# An antibody Fv against an M48 family metallopeptidase

The starting design is an antibody Fv that sits mainly along one helical stretch of an M48 family metallopeptidase from the Patescibacteria group. All interfaces here are modelled, and all binding effects are predicted from them rather than measured.

Target: MWTFRRKRTRRRTRRSAGRQPTKHYLAHKETARAFVHERLALHNAEYSFSYKRVFIKNQKSCWGSCSEKGNLNFNYKLLFLPPHIADYVIIHELCHLAELNHSPKFWSLVAQACPEYKACRKVLKTTTMRGVSYAYGSTTARTTARTA

Starting design: VH: DVQLQESGPSLVKPSQTLSLTCSVTGDPRLVYILSWIRKFPGNRLEYMGYVDNEGSTGYNPSLKSRISITRDTSKNQYYLDLNSVTTEDTATYYCANYLGYYWGQGTLVTVSA VL: DIVLTQSPATLSVTPGNSVSLSCRASQSVDIVLHWYQQKSHESPRLLIKFASQSVSGIPSRFSGSGSGTDFTLSINSVETEDFGMYFCQQLVGEPSTFGGGTKLEIK

Here is the predicted structure of the unmutated complex.
């Protein structure tokens, strides 16, 4: 499931059973970081918003978030979404730099760069992070995932 | 749009340090992680390492004792230093963004006495 | 290191025919595999990103498929400007690695 705003919990650097960084995350985090930063710069050209830090996360139920301080968080699994869906998540969090809620003003900002945002939201509602797979250009990129 | 261009000496003597510069023009924000890659005679490509905009690096373990990749954000320039070169380091050197959309033209560096 | 094995090493083709190039990884790289073309005296050019994604400005005759360890670059109706070297690259293991290349040449 998708959330666009999520409070960050303070975490200590301790390990607990089943909470180690996964090998999959570690293998892809640099690619994800390059992807997110370059897509952010591309999309922010039209908005010119200021943001502070960008974090690449492996959160169970969150694709992205924006804090009041202007920190942006993105799930590394954006790499495995269809490109236009990953771009929607990035644009969504950029627009939170101007509007921290999901008001009509927020959605008008999103629509400037992503007029198809309603379709993108539908795709994300049916996409699970555990089972995410990437299929470029296929008809499955336009259809909702099968309900479980 | 982004353009990358390598510059530096084309001839380096054995045991010296090979030093190259990658200059970024256009929109430098589109290059968050900068990579150095080299192509040996015989068409073998080797990924050498990267540096990001915070100065964090990752190096090919085969080069880790000899390589340094740095940047100067005020000049939009990135630097490759490879110490103690031998003739085996003769190659064409490229800078590229991490995801491979933008490449410099390449610069041939010959290591010979 | 993750080894990428490209085959064949050389592929001779008459323009107008279609070809497939293979890249096989020694361990899974998921979909994080890129394809490049490099012509003589030129820099590599990204053709296909993330195994199968199109790249802006690249002719539609280029397509990619595969995931995990087996990947294919397909060129439908080869044109004379397509001759040159083709490389795959993985961005999963450290260090990133390239395949040995496939030379596409005129028959």
């Amino acid at each position: 499931m998708w959330t666009f705003r999520r409070k960050r919990t303070r975490r200590r650097t301790r390990r607990s059973a089943g909470r180690q960084p996964t090998k999959h995350y570690l293998a892809h985090k640099e690619t994800a970081r390059a992807f997110v930063h370059e897509r952010l710069a591309l999309h922010n050209a039209e908005y010119s918003f200021s943001y502070k830090r960008v974090f690449i996360k492996n959160q169970k139920s969150c694709w992205g978030s924006c804090s009041e301080k202007g920190n942006l968080n993105f799930n590394y699994k954006l790499l495995f979404l269809p490109p236009h869906i990953a771009d929607y998540v990035i644009i969504h969090e950029l627009c939170h730099l101007a509007e921290l809620n999901h008001s009509p003003k927020f959605w008008s900002l999103v629509a400037q760069a992503c007029p198809e945002y309603k379709a993108c939201r539908k795709v994300l509602k049916t996409t699970t992070m555990r089972g995410v797979s990437y299929a470029y250009g296929s008809t499955t990129a336009r259809t909702t995932a099968r309900t479980a | 749009d982004v353009q990358l261009q390598e510059s530096g000496p084309s001839l380096v003597k054995p045991s010296q340090t090979l030093s190259l510069t990658c200059s970024v023009t256009g929109d430098p924000r589109l290059v968050y992680i900068l990579s150095w890659i080299r192509k040996f005679p015989g068409n073998r490509l080797e990924y050498m390492g990267y540096v990001d905009n915070e100065g964090s690096t990752g190096y090919n373990p085969s080069l880790k004792s000899r390589i340094s990749i740095t940047r100067d954000t005020s000049k939009n320039q990135y630097y490759l230093d490879l110490n103690s070169v031998t003739t085996e380091d003769t190659a064409t050197y490229y800078c590229a963004n991490y995801l491979g959309y933008y490449w410099g033209q390449g610069t041939l560096v010959t290591v010979s006495a | 290191d993750i080894v990428l094995t490209q085959s064949p090493a050389t592929l001779s083709v008459t323009p107008g025919n279609s070809v497939s190039l293979s890249c096989r990884a020694s361990q899974s790289v998921d979909i994080v595999l890129h394809w490049y073309q490099q012509k003589s005296h030129e820099s590599p050019r990204l053709l296909i990103k993330f195994a199968s994604q199109s790249v802006s400005g690249i002719p539609s005759r280029f397509s990619g498929s595969g995931s995990g360890t087996d990947f294919t670059l397909s060129i439908n109706s080869v044109e004379t400007e397509d001759f040159g070297m083709y490389f795959c690259q993985q961005l999963v293991g450290e260090p990133s690695t390239f395949g040995g290349g496939t030379k596409l040449e005129i028959k």

Numbering is sequential along each chain. Heavy-chain Tyr32, Ile33, Tyr98 and Leu99 cover the target helix from Glu30 to His37, while heavy-chain Asp52 and Glu54 form salt bridges with target Arg33. The light chain reaches target His24, His28 and Thr31, and a nonpolar patch around Leu79, Phe80 and Pro83. Each mutant is built from and compared with the template, the best design so far.

## Mutant 1

Arginine goes in place of heavy-chain Asp52 and Tyr98, leucine in place of light-chain Phe50, and tryptophan in place of light-chain Ser54. Computed binding goes down sharply, and no reliable pose emerges. A positive charge replaces a partner of target Arg33, suggesting repulsion, though losing aromatic packing around target Thr31 may also matter.

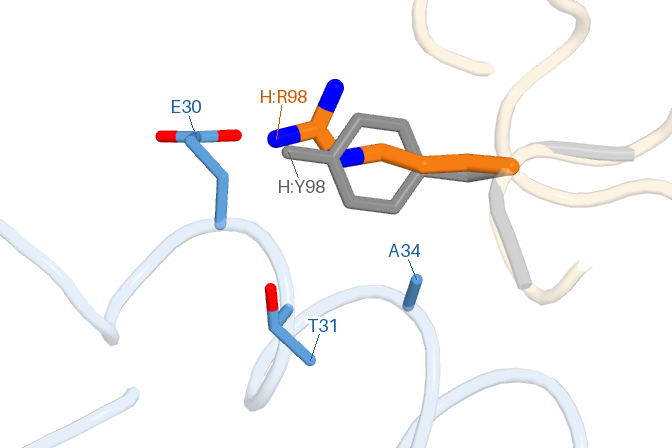
Arginine (orange) in place of heavy-chain Tyr98 (gray), overlaid on the template's pose by target Glu30, Thr31 and Ala34 (blue). Dashes in these pictures mark polar contacts in a single prediction; a bond that most other predictions lack is treated as absent in the text.

## Mutant 2

With histidine and leucine in place of heavy-chain Tyr50 and Tyr98, and tryptophan and methionine in place of light-chain Phe50 and Leu91, the design badly underperforms in silico. Its placement is uncertain. The original rings rest on target Glu30, Thr31, Ala34 and Leu79, so reshaping them together may spoil the fit.

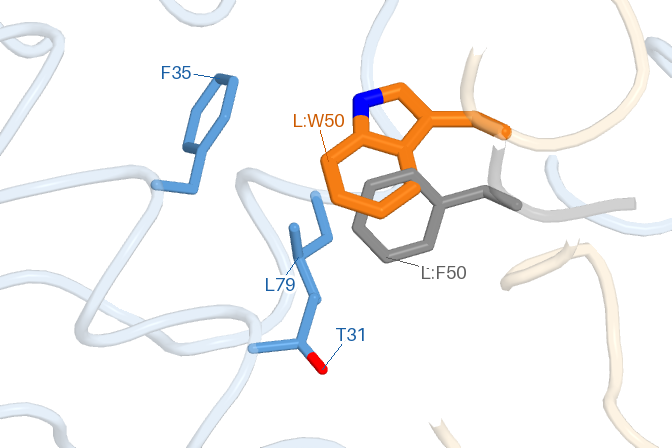
Tryptophan in place of light-chain Phe50, with target Thr31, Phe35 and Leu79.

## Mutant 3

The light chain takes leucine in place of Val32 and isoleucine in place of Gln53, and computed binding goes down. Leu32 packs against target His28 and Thr31, which valine only grazes, and Ile53 keeps glutamine's partners. However, light-chain Val92 loses its packing on target His28, possibly offsetting the gain.

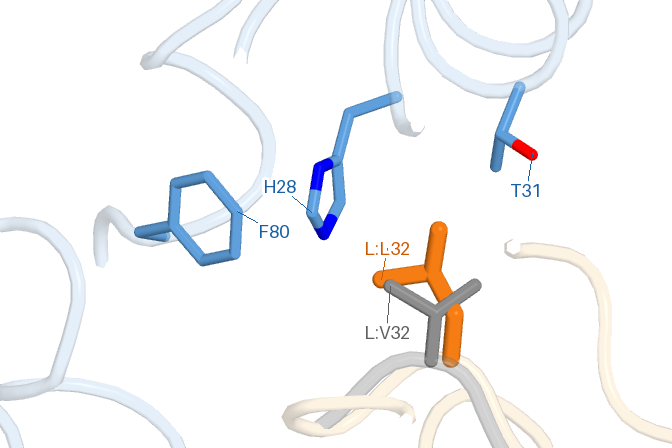
Leucine in place of light-chain Val32, with target His28, Thr31 and Phe80.

## Mutant 4

Carrying tyrosine in place of heavy-chain Ile33 and isoleucine in place of light-chain Val32, this mutant outperforms the template in silico and replaces it. In CDR-H1, Ile33 meets only target Ala34. Tyrosine keeps that contact and adds packing and hydrogen bonds with target Glu30 and Arg33, charged residues that suit its hydroxyl-tipped ring. Light-chain Ile32 settles against target His28 and Thr31.

Either substitution could supply the gain, which comes although heavy-chain Asp52 loses packing on target Arg33 and light-chain Lys49 nears the like-charged target Arg39.

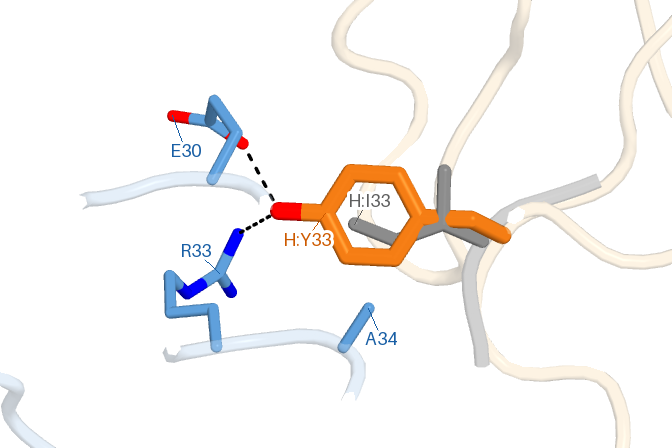
Tyrosine in place of heavy-chain Ile33, with target Glu30, Arg33 and Ala34.

## Mutant 5

Asparagine in place of heavy-chain Tyr33 and tyrosine in place of light-chain Ile31 bring computed binding down. The new tyrosine leaves target Phe80 to lie along Tyr134 to Tyr136, hydrogen-bonding to their backbone. The short asparagine forfeits the hydrogen bonds to target Glu30 and Arg33, a plausible cause of the drop.

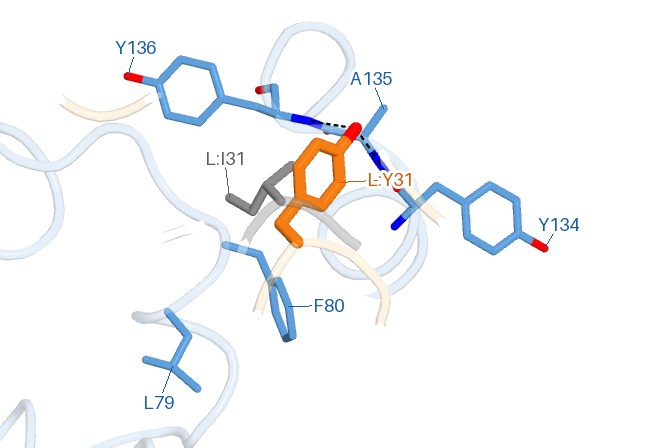
Tyrosine in place of light-chain Ile31, with target Phe80, Tyr134, Ala135 and Tyr136.

## Mutant 6

The heavy chain receives isoleucine in place of Leu30 and arginine in place of Leu99. Computed binding falls steeply, leaving no dependable pose. Leu99 in CDR-H3 lies against target Ala34, Phe35 and Glu38, a partly nonpolar site that may not accommodate a long, charged side chain.

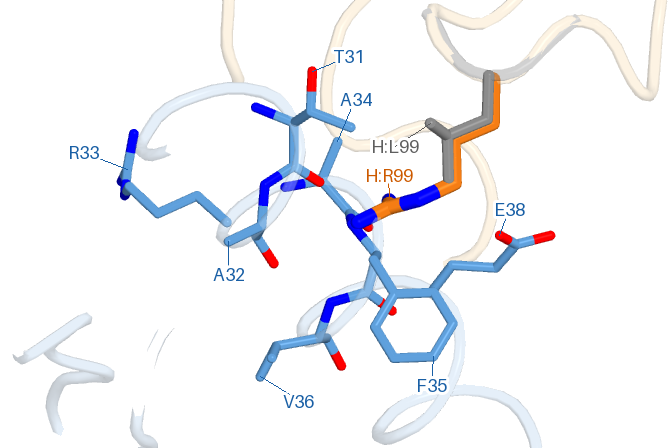
Arginine in place of heavy-chain Leu99, overlaid on the template's pose by target Ala34, Phe35 and Glu38.

## Mutant 7

Serine and arginine stand in place of heavy-chain Arg29 and Tyr33, and threonine and aspartate in place of light-chain Ile31 and Leu91. The mutant greatly underperforms in silico and cannot be placed reliably. Swapping tyrosine for a positive charge beside target Arg33 is one possible cause among several.

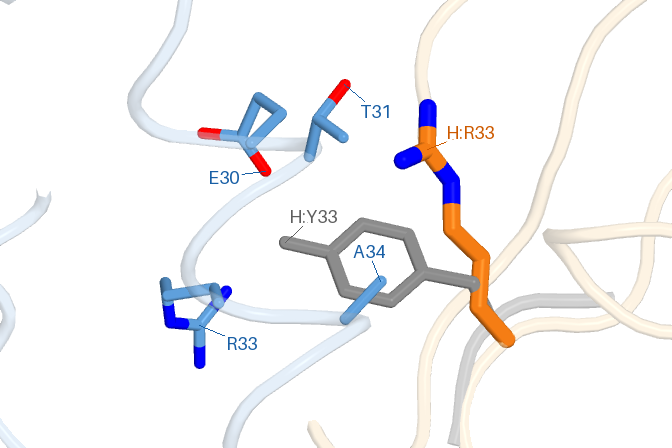
Arginine in place of heavy-chain Tyr33, overlaid on the template's pose by target Glu30, Arg33 and Ala34.

## Mutant 8

With lysine in place of heavy-chain Tyr98 and leucine in place of light-chain Phe50, computed binding goes far down. The new contacts are uncertain. Both original rings pack against target Thr31, with Phe50 also covering target Phe35 and Leu79, so at least one of them seems important.

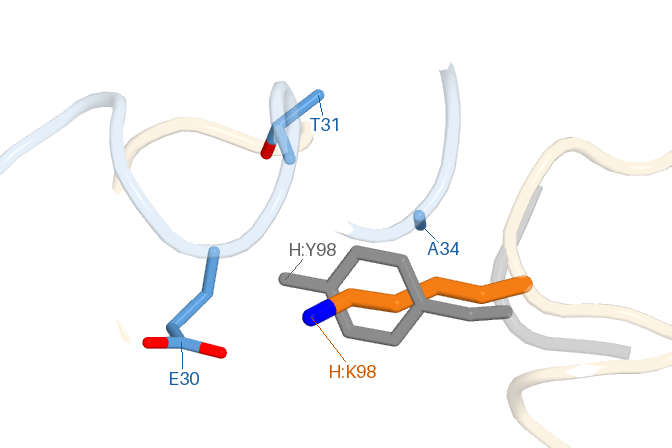
Lysine in place of heavy-chain Tyr98, with target Glu30, Thr31 and Ala34.

## Mutant 9

This mutant has asparagine in place of both heavy-chain Glu54 and light-chain Asp30, plus lysine and proline in place of light-chain Ser52 and Val92. It underperforms heavily in silico, with no trustworthy pose. Neutral asparagine cannot keep Glu54's salt bridges to target Arg33 and Arg53, and changing Asp30 and Val92 may disturb contact with target His28.

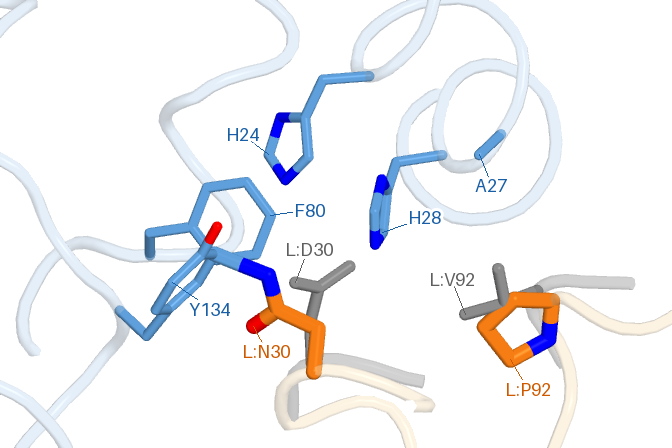
Asparagine and proline in place of light-chain Asp30 and Val92, with target His24, Ala27, His28 and Tyr134.

## Mutant 10

Serine and glutamine go in place of heavy-chain Leu30 and Asn53, and glutamate and glycine in place of light-chain Ser28 and Ile31. Computed binding goes up, making this the template.

The new residues make little or no contact, but others gain. Light-chain Asp30 forms a backbone hydrogen bond with target Ala135, light-chain Ile32 reaches target Leu79, and heavy-chain Tyr98 hydrogen-bonds to target Thr31. Glycine may let CDR-L1 settle differently, though its effect is not isolated.

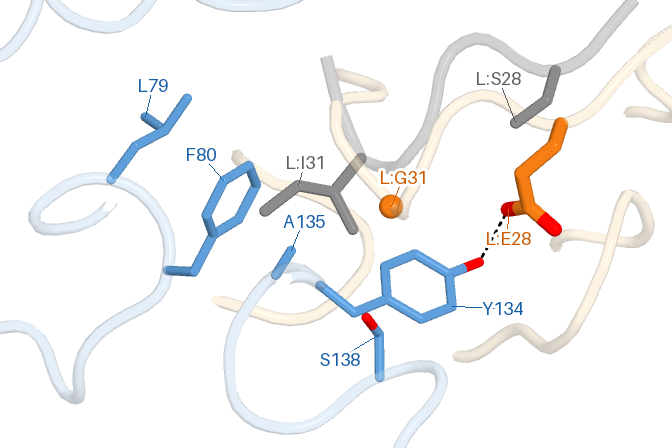
Glycine and glutamate in place of light-chain Ile31 and Ser28, with target Leu79, Phe80, Tyr134 and Ala135.

## Mutant 11

Asparagine in place of both heavy-chain Tyr101 and light-chain Ser52 sends computed binding sharply down. The asparagines hydrogen-bond to target Glu38 and the Tyr136 backbone, respectively. That apparently cannot repay the loss of ring packing on Glu38 and of the backbone hydrogen bond from light-chain Gly68 to target Tyr134.

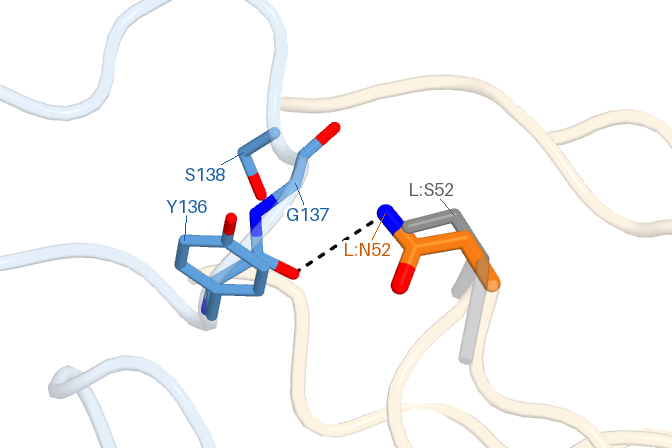
Asparagine in place of light-chain Ser52, with target Tyr136, Gly137 and Ser138.

## Mutant 12

The only substitution is valine in place of light-chain Gln53, and the mutant underperforms in silico by a wide margin. Glutamine in CDR-L2 just brushes target Pro83 and Tyr136. Valine packs against Pro83, but light-chain Gly68 again loses its bond to target Tyr134. A branched, nonpolar residue here may shift the light chain, which would also fit mutant 3.

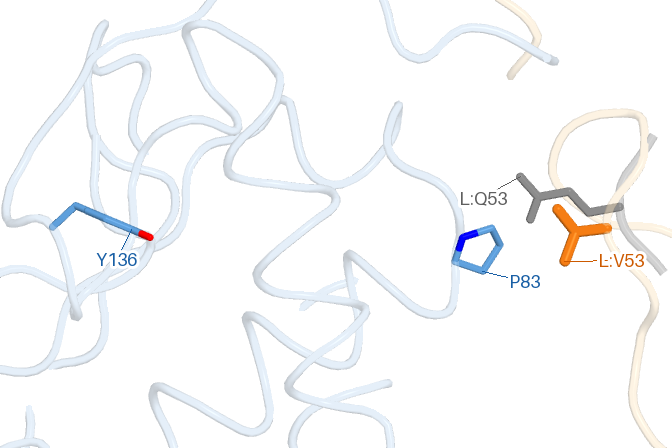
Valine in place of light-chain Gln53, with target Pro83 and Tyr136.

## Mutant 13

With tryptophan in place of heavy-chain Leu99 and arginine in place of light-chain Gly31, computed binding drops steeply. No convincing pose is found. Added bulk could crowd target Ala34 and Phe35, where leucine fits, or Tyr134 and Ala135 beside the glycine.

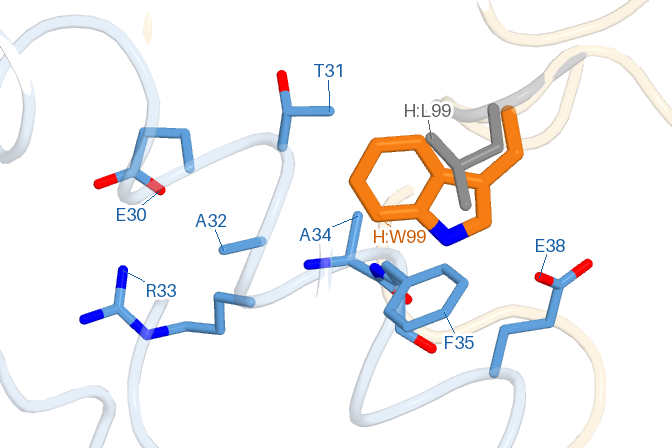
Tryptophan in place of heavy-chain Leu99, overlaid on the template's pose by target Ala34, Phe35 and Glu38.

## Mutant 14

Aspartate and serine go in place of heavy-chain Glu54 and Tyr101, while isoleucine and valine return in place of light-chain Gly31 and Ile32. Computed binding goes down. Aspartate keeps the salt bridge to target Arg53, but serine hardly reaches target Glu38. Light-chain Asp30 loses its backbone bond to target Ala135, consistent with the proposed role of glycine.

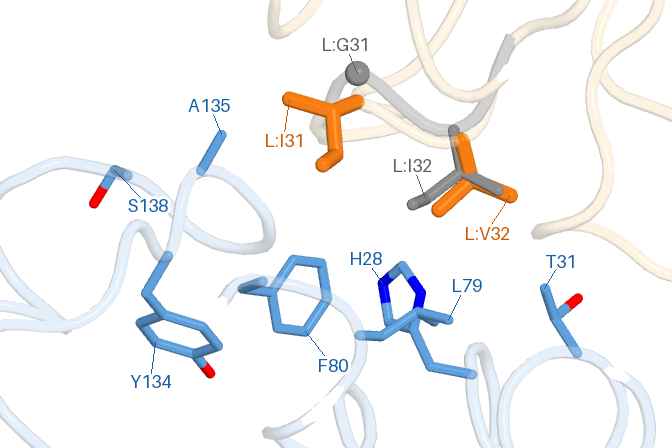
Isoleucine and valine in place of light-chain Gly31 and Ile32, with target Thr31, Leu79, Phe80 and Ala135.

## Mutant 15

Given arginine in place of light-chain Pro95, the mutant outperforms the template in silico and is kept. Neither residue steadily touches the target. Nearby, light-chain Gly93 gains a backbone hydrogen bond with target Ala27, while heavy-chain Tyr98 loses packing on target Glu30. Removing the rigid proline may free CDR-L3 to approach the helix.

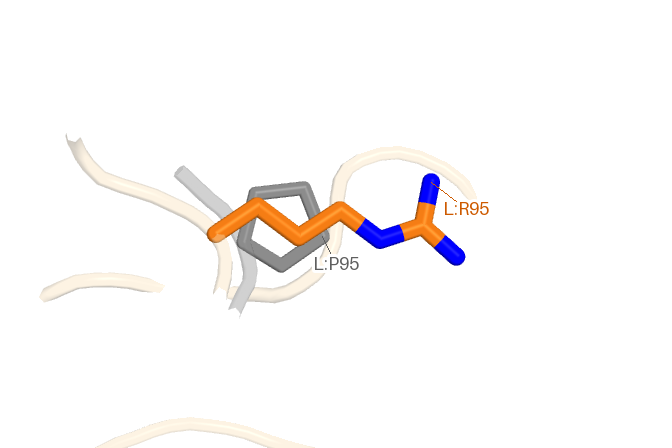
Arginine in place of light-chain Pro95.

## What this target wants

Mutant 15 is the best design overall, with computed binding far above the start. It carries heavy-chain Ser30, Tyr33 and Gln53, and light-chain Glu28, Gly31, Ile32 and Arg95.

Final design: VH: DVQLQESGPSLVKPSQTLSLTCSVTGDPRSVYYLSWIRKFPGNRLEYMGYVDQEGSTGYNPSLKSRISITRDTSKNQYYLDLNSVTTEDTATYYCANYLGYYWGQGTLVTVSA VL: DIVLTQSPATLSVTPGNSVSLSCRASQEVDGILHWYQQKSHESPRLLIKFASQSVSGIPSRFSGSGSGTDFTLSINSVETEDFGMYFCQQLVGERSTFGGGTKLEIK

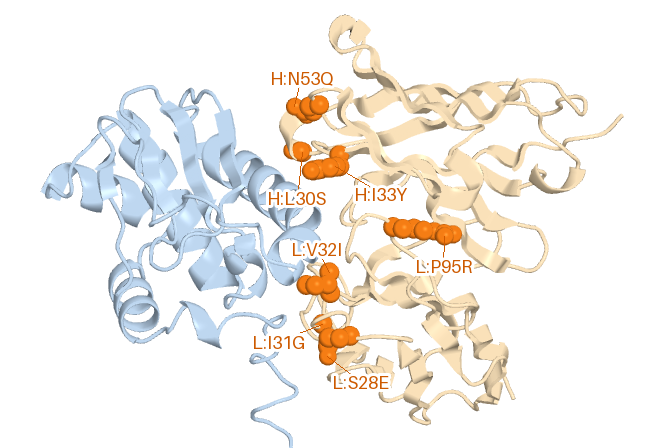
The final complex, with the target pale blue, the binder pale orange and side chains that differ from the start as orange spheres.

Along the target helix, the predictions favor tyrosine at heavy-chain 33 to hydrogen-bond with target Glu30 and Arg33, aromatic heavy-chain Tyr98 over target Thr31 and Ala34, and medium-sized, nonpolar heavy-chain Leu99 against target Phe35. In the light chain, they favor hydrophobic Ile32 and Phe50 around target Leu79, Asp30 at target His28, and polar Gln53 beside target Tyr136. Light-chain Gly31 and Arg95 appear to help indirectly, by letting neighbors form backbone hydrogen bonds.

The predictions disfavor branched, nonpolar residues at light-chain 53, positive charges at heavy-chain 33, 52, 98 or 99, and small polar replacements for heavy-chain Tyr101. Only light-chain 53 and 95 are tested alone, so the other preferences are inferred from combined substitutions.